# Mutating a minibinder against a Rubellimicrobium phosphatase

Target, a TIGR01244 family phosphatase from Rubellimicrobium (possibly one domain of it): MQLKKLDERLSVGPQITPDEVADLAKWGFRSIICNRPDDEDPGQPSFAEIAAAAAEQEMEVRHIPVAGRPAEAQAVAFAEALKEMPSPIYAYCRSGGRAGALAMMTGR

Starting minibinder, 79 residues: QESEEERERRFRRLIRLLERLYRRGLISDDDFRDLMGFLYAVREQGKDFGEEADRMLRFLEIFFGDEVKEPVEEVRRRQ

Structure prediction before any mutation:
């Protein structure tokens, strides 16, 4: 799992598995934001599967799916999540690009 | 505060950078599309491109690593 730290609160990276949620917890992450719509690729873990794994680790989750170009409303929702959710936060999509773009749109 | 001409020059430089990285195979189709969309969104907002350009360049280095360092530094020197 190749995550990239953008600032003190936020890291971004690729899709994770339910098992990798436990790794995030071990590394001190408190929250996960999923920016990936369900069913983008065959075999993709659903948001529900990640949320169940996160609940076992007492981590918060939020689903802010982005299909294609990020919109202003999604950037606003992402900014609110960054304010409200306990840090450190891991935000993911297929590769991390959409999560990174959302972060840049919020002034990160 | 940057002029409209300065903003357009910075925008075009960043577009050309992303196109170059894509042609060299250094960023994926999805990442290219996402980052291009971001640049056009920022341009449409009328924001000062200096800060956005710096954030984009930093993000590229963090996210893509050493493979993009040289082309990113070249653009940074021209900003």

The binder began with two helices against the target. On helix 2, D30 formed a salt bridge with the target's R94, D31 hydrogen-bonded to S95, and D34 lay against G97 and R98. Further along, F38 rested on the target's A101, M104 and M105, and Q45 hydrogen-bonded to E72.

On binder helix 3, R55 met the target's G107, M56 met M104, F59 covered L6, G100 and M104, and I62 touched L6. The binder's F63 sat against K4, V12, S95 and G96.

Every effect reported here comes from a computed assessment of a predicted structure, and neither structures nor outcomes were measured. Each trial was built on, and compared with, the best design so far, called the template.

## Trial 1: L to K at position 35, F to M at position 63

The predicted effect of this pair on affinity was detrimental, so the template stayed. The binder's L35, on helix 2, had only grazed the target's M104, while F63 on helix 3 had covered K4, V12, S95 and G96. The variant could not be placed reliably on the target. Putting a charge near a methionine or removing an aromatic ring could each have been costly, but the trial did not separate them.

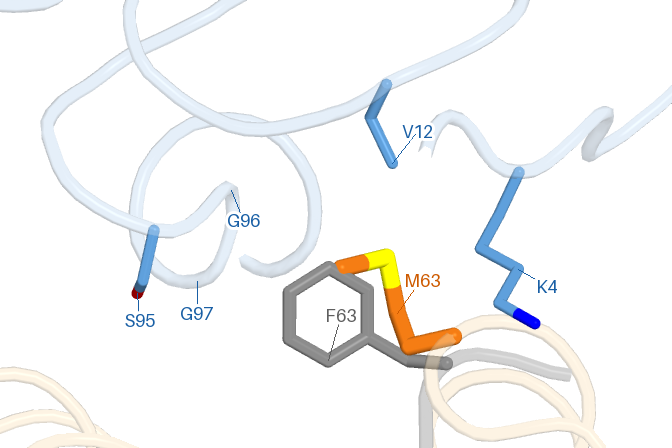
F to M at position 63 near the target's K4, V12 and S95 to G97, with the old side chain gray, the new one orange and target residues blue. In every panel, a dashed line is a polar contact in that particular model; some don't hold up in repeat predictions, and the text doesn't count them.

## Trial 2: G to R at position 50

All told, this variant was predicted to bind much more strongly, and it became the template. Neither residue at this helix 3 position kept contact with the target. The only addition was closer packing of the binder's D30 against the target's R94, which hardly explains so large a gain. Arginine favors a helix far more than glycine does, so the mutation may have steadied the binder itself.

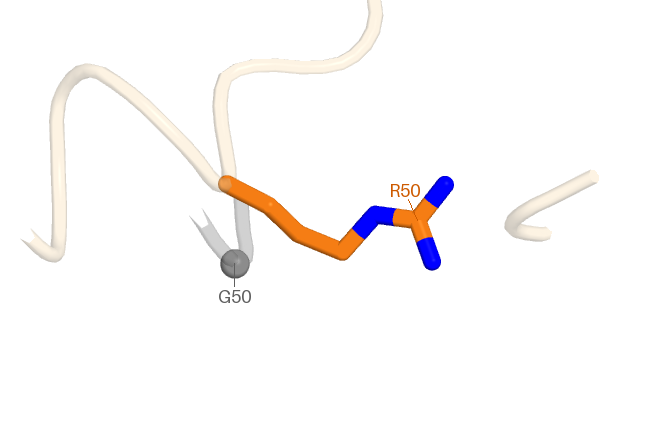
G to R at position 50, with no target residue close enough to draw.

## Trial 3: F to R at position 63

The predicted affinity with R63 trailed the template's by a wide margin, and the mutation was dropped. The binder's F63 had rested on the target's K4, V12 and G96, whereas the variant had no trustworthy bound arrangement. Arginine's broad, charged tip may have fitted poorly where the ring had been, though there were no new contacts to check that against.

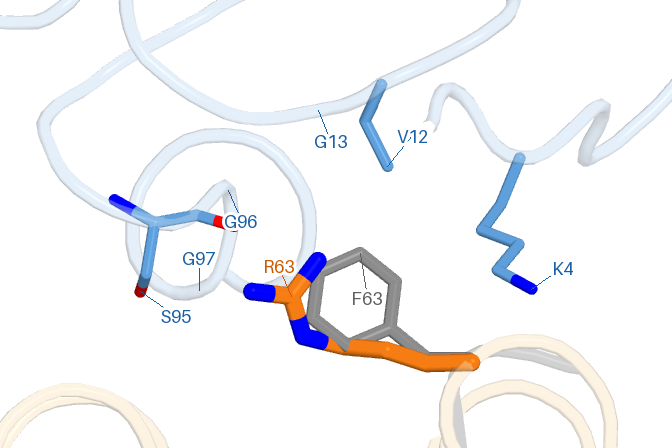
F to R at position 63, with the variant overlaid on the earlier pose, near the target's K4, V12, G13 and S95 to G97.

## Trial 4: R to M at position 58

This mutation gave a large predicted loss of affinity and was not kept. From helix 3, the binder's R58 had hydrogen-bonded to the backbone of the target's L6, while M58 made no lasting contact. Methionine has length but no side-chain donor for a backbone carbonyl, so the loss plausibly came from releasing that anchor.

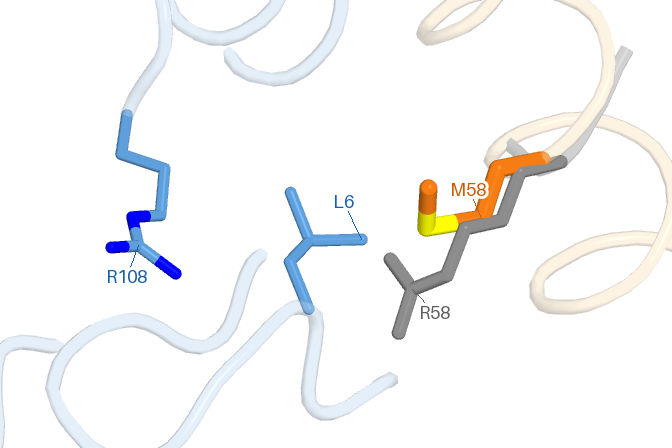
R to M at position 58, beside the target's L6 and R108.

## Trial 5: E to M at position 52

In the prediction, M52 seemed to help binding, and the variant became the template. Both residues at this helix 3 position only brushed the target's M104. The gains appeared on binder helix 2, where D34 formed a salt bridge with the target's R98, A41 met P70, and Q45 settled against E72. Removing a charge beside the greasy M104 may have let the binder seat better, but any such effect was indirect.

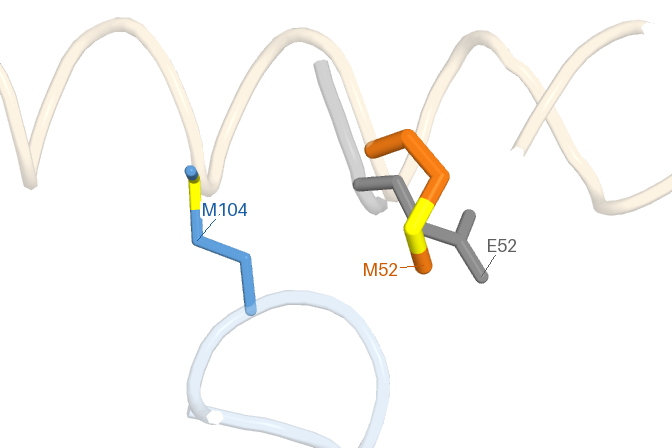
E to M at position 52, next to the target's M104.

## Trial 6: D to T at position 34

No real effect on affinity was expected from T34, and the template stayed. The binder's D34, on helix 2, had touched the target's G97 and R98, with a salt bridge to R98 and a hydrogen bond to its backbone. Threonine kept only the packing against R98.

Elsewhere, the binder's Y40, A41 and Q45 lost packing with the target's R69, P70 and E72, while M52 gained it with M104, and F63 with S95 and G97. Those gains may have offset the losses. The salt bridge was apparently dispensable with a small polar residue in its place.

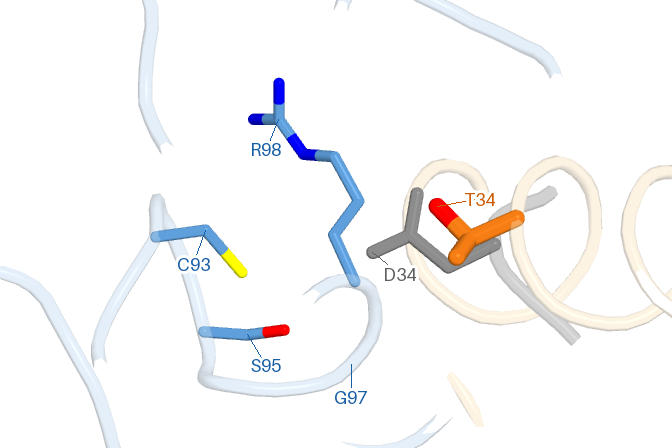
D to T at position 34, near the target's C93, S95, G97 and R98.

## Trial 7: A to Q at position 41

On balance, the Q41 variant was predicted to bind more weakly and was set aside. On helix 2, the binder's A41 had sat against the target's P70, but glutamine leaned on R69 instead. The binder's M52 gained packing with M104, while D34 lost its salt bridge to R98 and Q45 its packing with E72. A methyl group probably let the helix approach the proline more closely than a longer, polar side chain could.

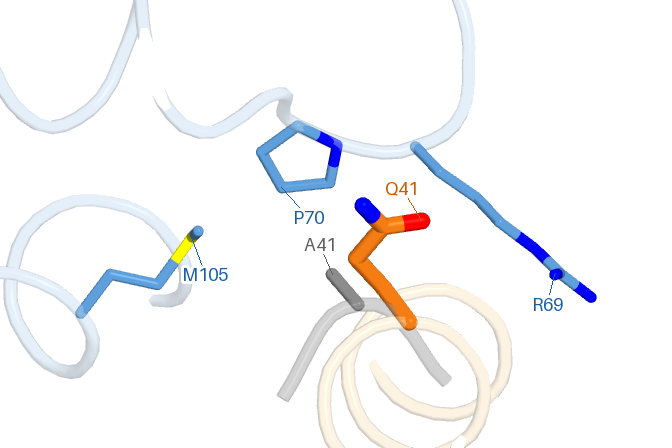
A to Q at position 41, near the target's R69, P70 and M105.

## Trial 8: R to K at position 55

The modelled affinity with K55 fell short of the template's, so arginine stayed. From helix 3, the binder's R55 had lain along the target's M104, G107 and R108 and hydrogen-bonded to the M104 backbone. Lysine retained only G107, and the binder's Q45 also lost its packing with E72. Since the charge was unchanged, arginine's reach and flat, hydrogen-bonding tip were probably what mattered.

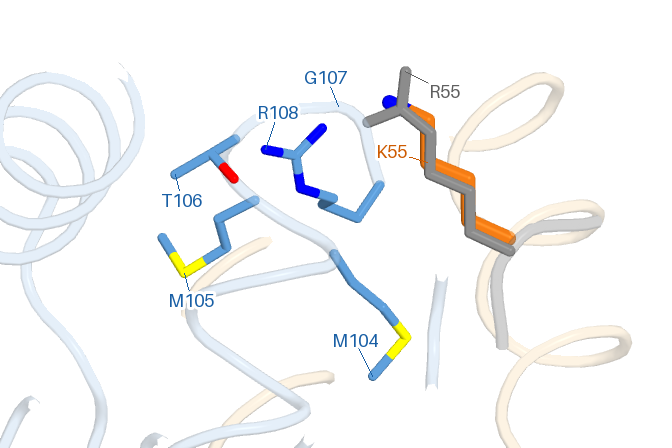
R to K at position 55, alongside the target's M104 to R108.

## Trial 9: Y to W at position 40

This variant came out roughly level in predicted affinity and was not adopted. Both rings at this helix 2 position lay against the target's R69. Aromatic faces are common partners for arginine, but the larger ring found no additional partner.

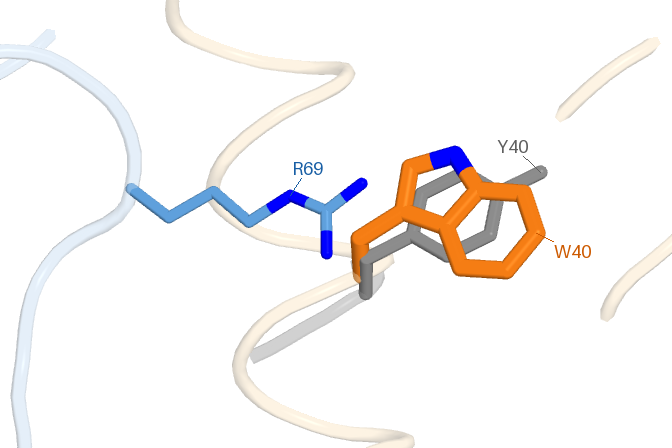
Y to W at position 40, beside the target's R69.

## Trial 10: E to A at position 44, I to R at position 62

Together, these mutations seemed to hurt predicted binding badly, and neither was kept. On helix 2, the binder's E44 had formed a salt bridge with the target's R69, and alanine lost contact altogether. On helix 3, I62 had skimmed the target's K4, K5 and L6, whereas R62 lay against L6 and hydrogen-bonded to its backbone. The binder's Q45 also lost its packing with E72.

The missing salt bridge or the added positive charge near the target's lysines could have been responsible. Either way, a new hydrogen bond did not guarantee a better design.

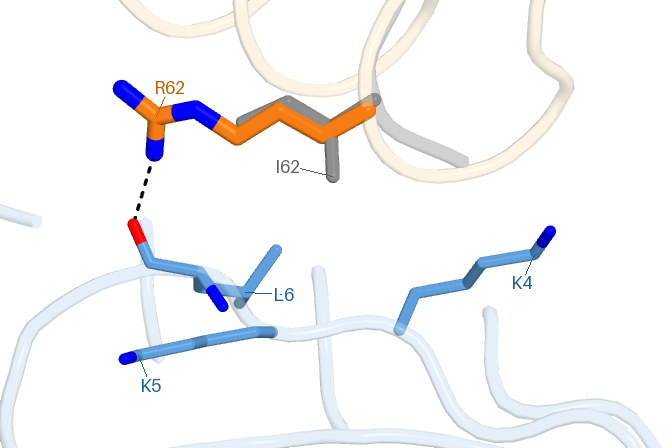
I to R at position 62, near the target's K4, K5 and L6.

## Trial 11: G to D at position 37, F to K at position 63

The computed effect on affinity was beneficial, and both mutations entered the template. On helix 2, the binder's G37 had scarcely reached the target's R69 and P70, while D37 sat against G68 and R69. On helix 3, K63 traded the ring's contacts with K4, V12 and G96 for a hydrogen bond to the target's S95 backbone. The binder's Q45 gained a hydrogen bond to the P70 backbone.

An acid near R69 made chemical sense, and lysine's slimmer tip may have fitted where arginine's had not in trial 3. Neither mutation was tested alone, however, so the credit belonged to the pair.

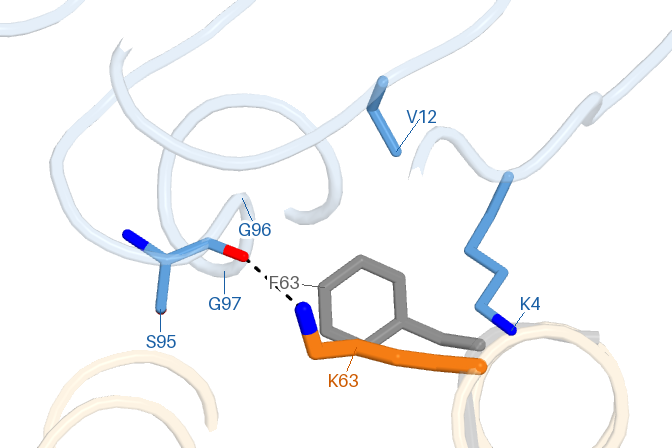
F to K at position 63, near the target's K4, V12 and S95 to G97.

## Trial 12: I to K at position 15, K to R at position 69

Overall, this variant was predicted to bind about as well as the template, which stayed. The binder's positions 15, on helix 1, and 69, on helix 4, had no persistent target contact before or after. That fitted the neutral result.

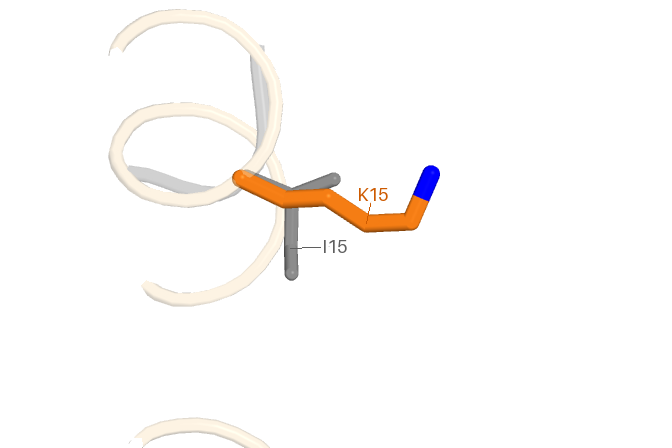
I to K at position 15, with no target residue within drawing range.

## Trial 13: D to K at position 34

The affinity predicted for K34 lagged far behind the template's, and the mutation was discarded. The binder's D34 had nestled against the target's G97 and R98, pairing with both the charge and the backbone of R98. With lysine, no dependable complex emerged. Because threonine had been tolerated, losing the acid was unlikely to be the whole cause. Extra length and repulsion from R98 were plausible culprits.

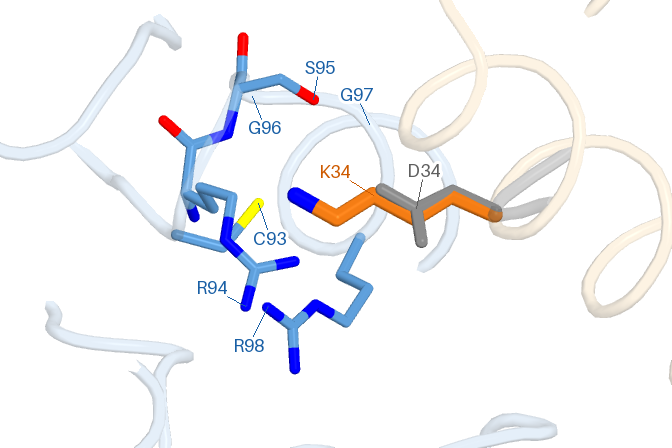
D to K at position 34, with the variant overlaid on the earlier pose, near the target's C93 to R98.

## Trial 14: R to I at position 55

This mutation led to a steep predicted drop in affinity, and the template was unchanged. The binder's R55 had spanned the target's M104, G107 and R108, but the isoleucine variant's placement was uncertain. Short, branched and nonpolar, isoleucine could not supply the side-chain hydrogen bond to the M104 backbone. Its cost exceeded lysine's, consistent with a need for both reach and a donor.

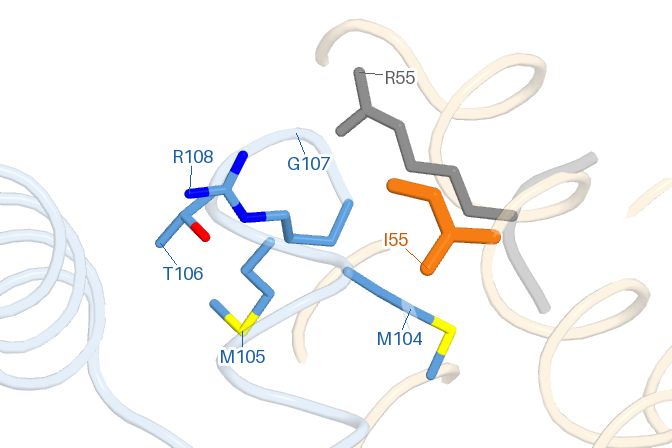
R to I at position 55, with the variant overlaid on the earlier pose, beside the target's M104 to R108.

## Trial 15: D to W at position 34, Q to Y at position 45

These helix 2 mutations appeared very harmful to modelled binding and were dropped. The binder's D34 had engaged the target's G97 and R98, while Q45 had touched E72 and hydrogen-bonded to the P70 backbone. The variant lacked a credible docked structure. Tryptophan may have been too bulky for a spot that accepted aspartate and threonine, but the tyrosine could also have contributed.

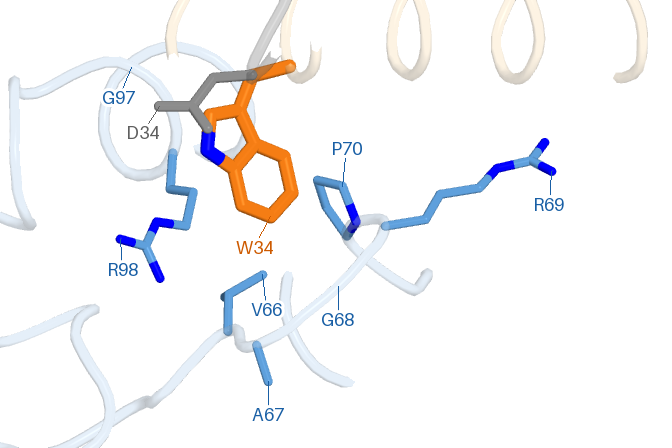
D to W at position 34, near the target's V66 to P70, G97 and R98.

## Trial 16: Y to E at position 40

Little effect on affinity was expected from E40, and tyrosine was retained. Like the binder's tyrosine and tryptophan before it, glutamate lay against the target's R69, and it formed no salt bridge despite the opposite charge. The position seemed fairly indifferent to chemistry.

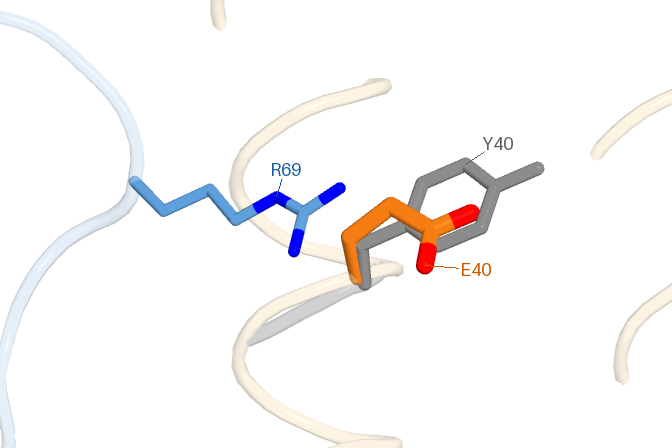
Y to E at position 40, next to the target's R69.

## Trial 17: E to A at position 2, M to F at position 56

All told, this variant was predicted to bind far more weakly and was not kept. The binder's position 2, in a loop, stayed clear of the target with either residue. On helix 3, M56 had rested on the target's M104, whereas F56 only grazed A101, and the whole binder shifted.

The binder's R33 gained a salt bridge to the target's D41 and packing with R94, and D34 hydrogen-bonded to the R94 backbone. Meanwhile, D30 lost its salt bridge to R94, and D37 left G68 and R69. A rigid ring replacing flexible methionine was the likelier cause, although it was not tested alone.

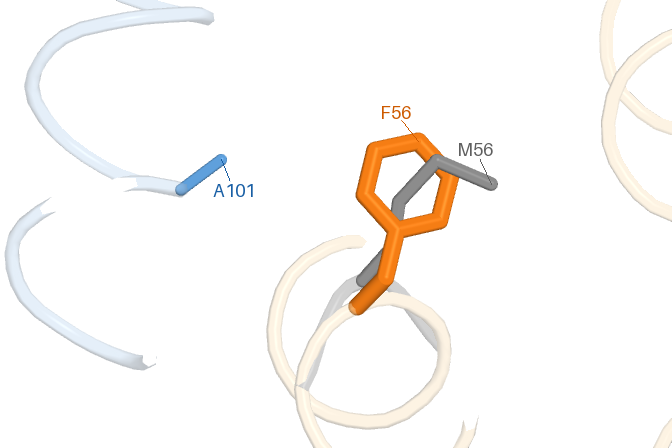
M to F at position 56, with the old binder overlaid on the new pose, near the target's A101.

## The final design

The best design came from trial 11 and carried G to R at position 50, E to M at position 52, G to D at position 37 and F to K at position 63. Its interface was modelled with confidence, and its predicted binding was far stronger than the starting design's.

Final sequence: QESEEERERRFRRLIRLLERLYRRGLISDDDFRDLMDFLYAVREQGKDFREMADRMLRFLEIKFGDEVKEPVEEVRRRQ

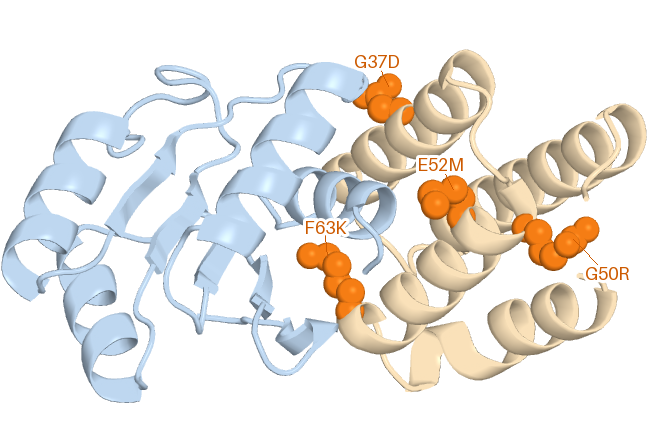
The final complex, with the target pale blue, the binder pale orange and the side chains that differ from the start as orange spheres.

## What this target wants from a binder

The predictions favored arginines at binder positions 55 and 58, reaching the backbone of the target's M104 and L6. The binder's F38, M56 and F59 formed a hydrophobic center around M104, though F38 and F59 were never varied. Just outside that center, the models preferred arginine to glycine at 50 and methionine to glutamate at 52.

On helix 2, the favored design set acids at 30, 34, 37 and 44 against the target's R94, R98 and R69. Position 34 seemed to need a small polar residue more than a charge, position 41 preferred alanine to glutamine, and position 40 was permissive. Lysine at 63 was favored in combination with D37.

The predictions argued against long or bulky residues at 34, arginine at 63, and replacing R55 or R58. With less certainty, since each was tested with a second mutation, they also discouraged a ring at 56 and removing the acid at 44.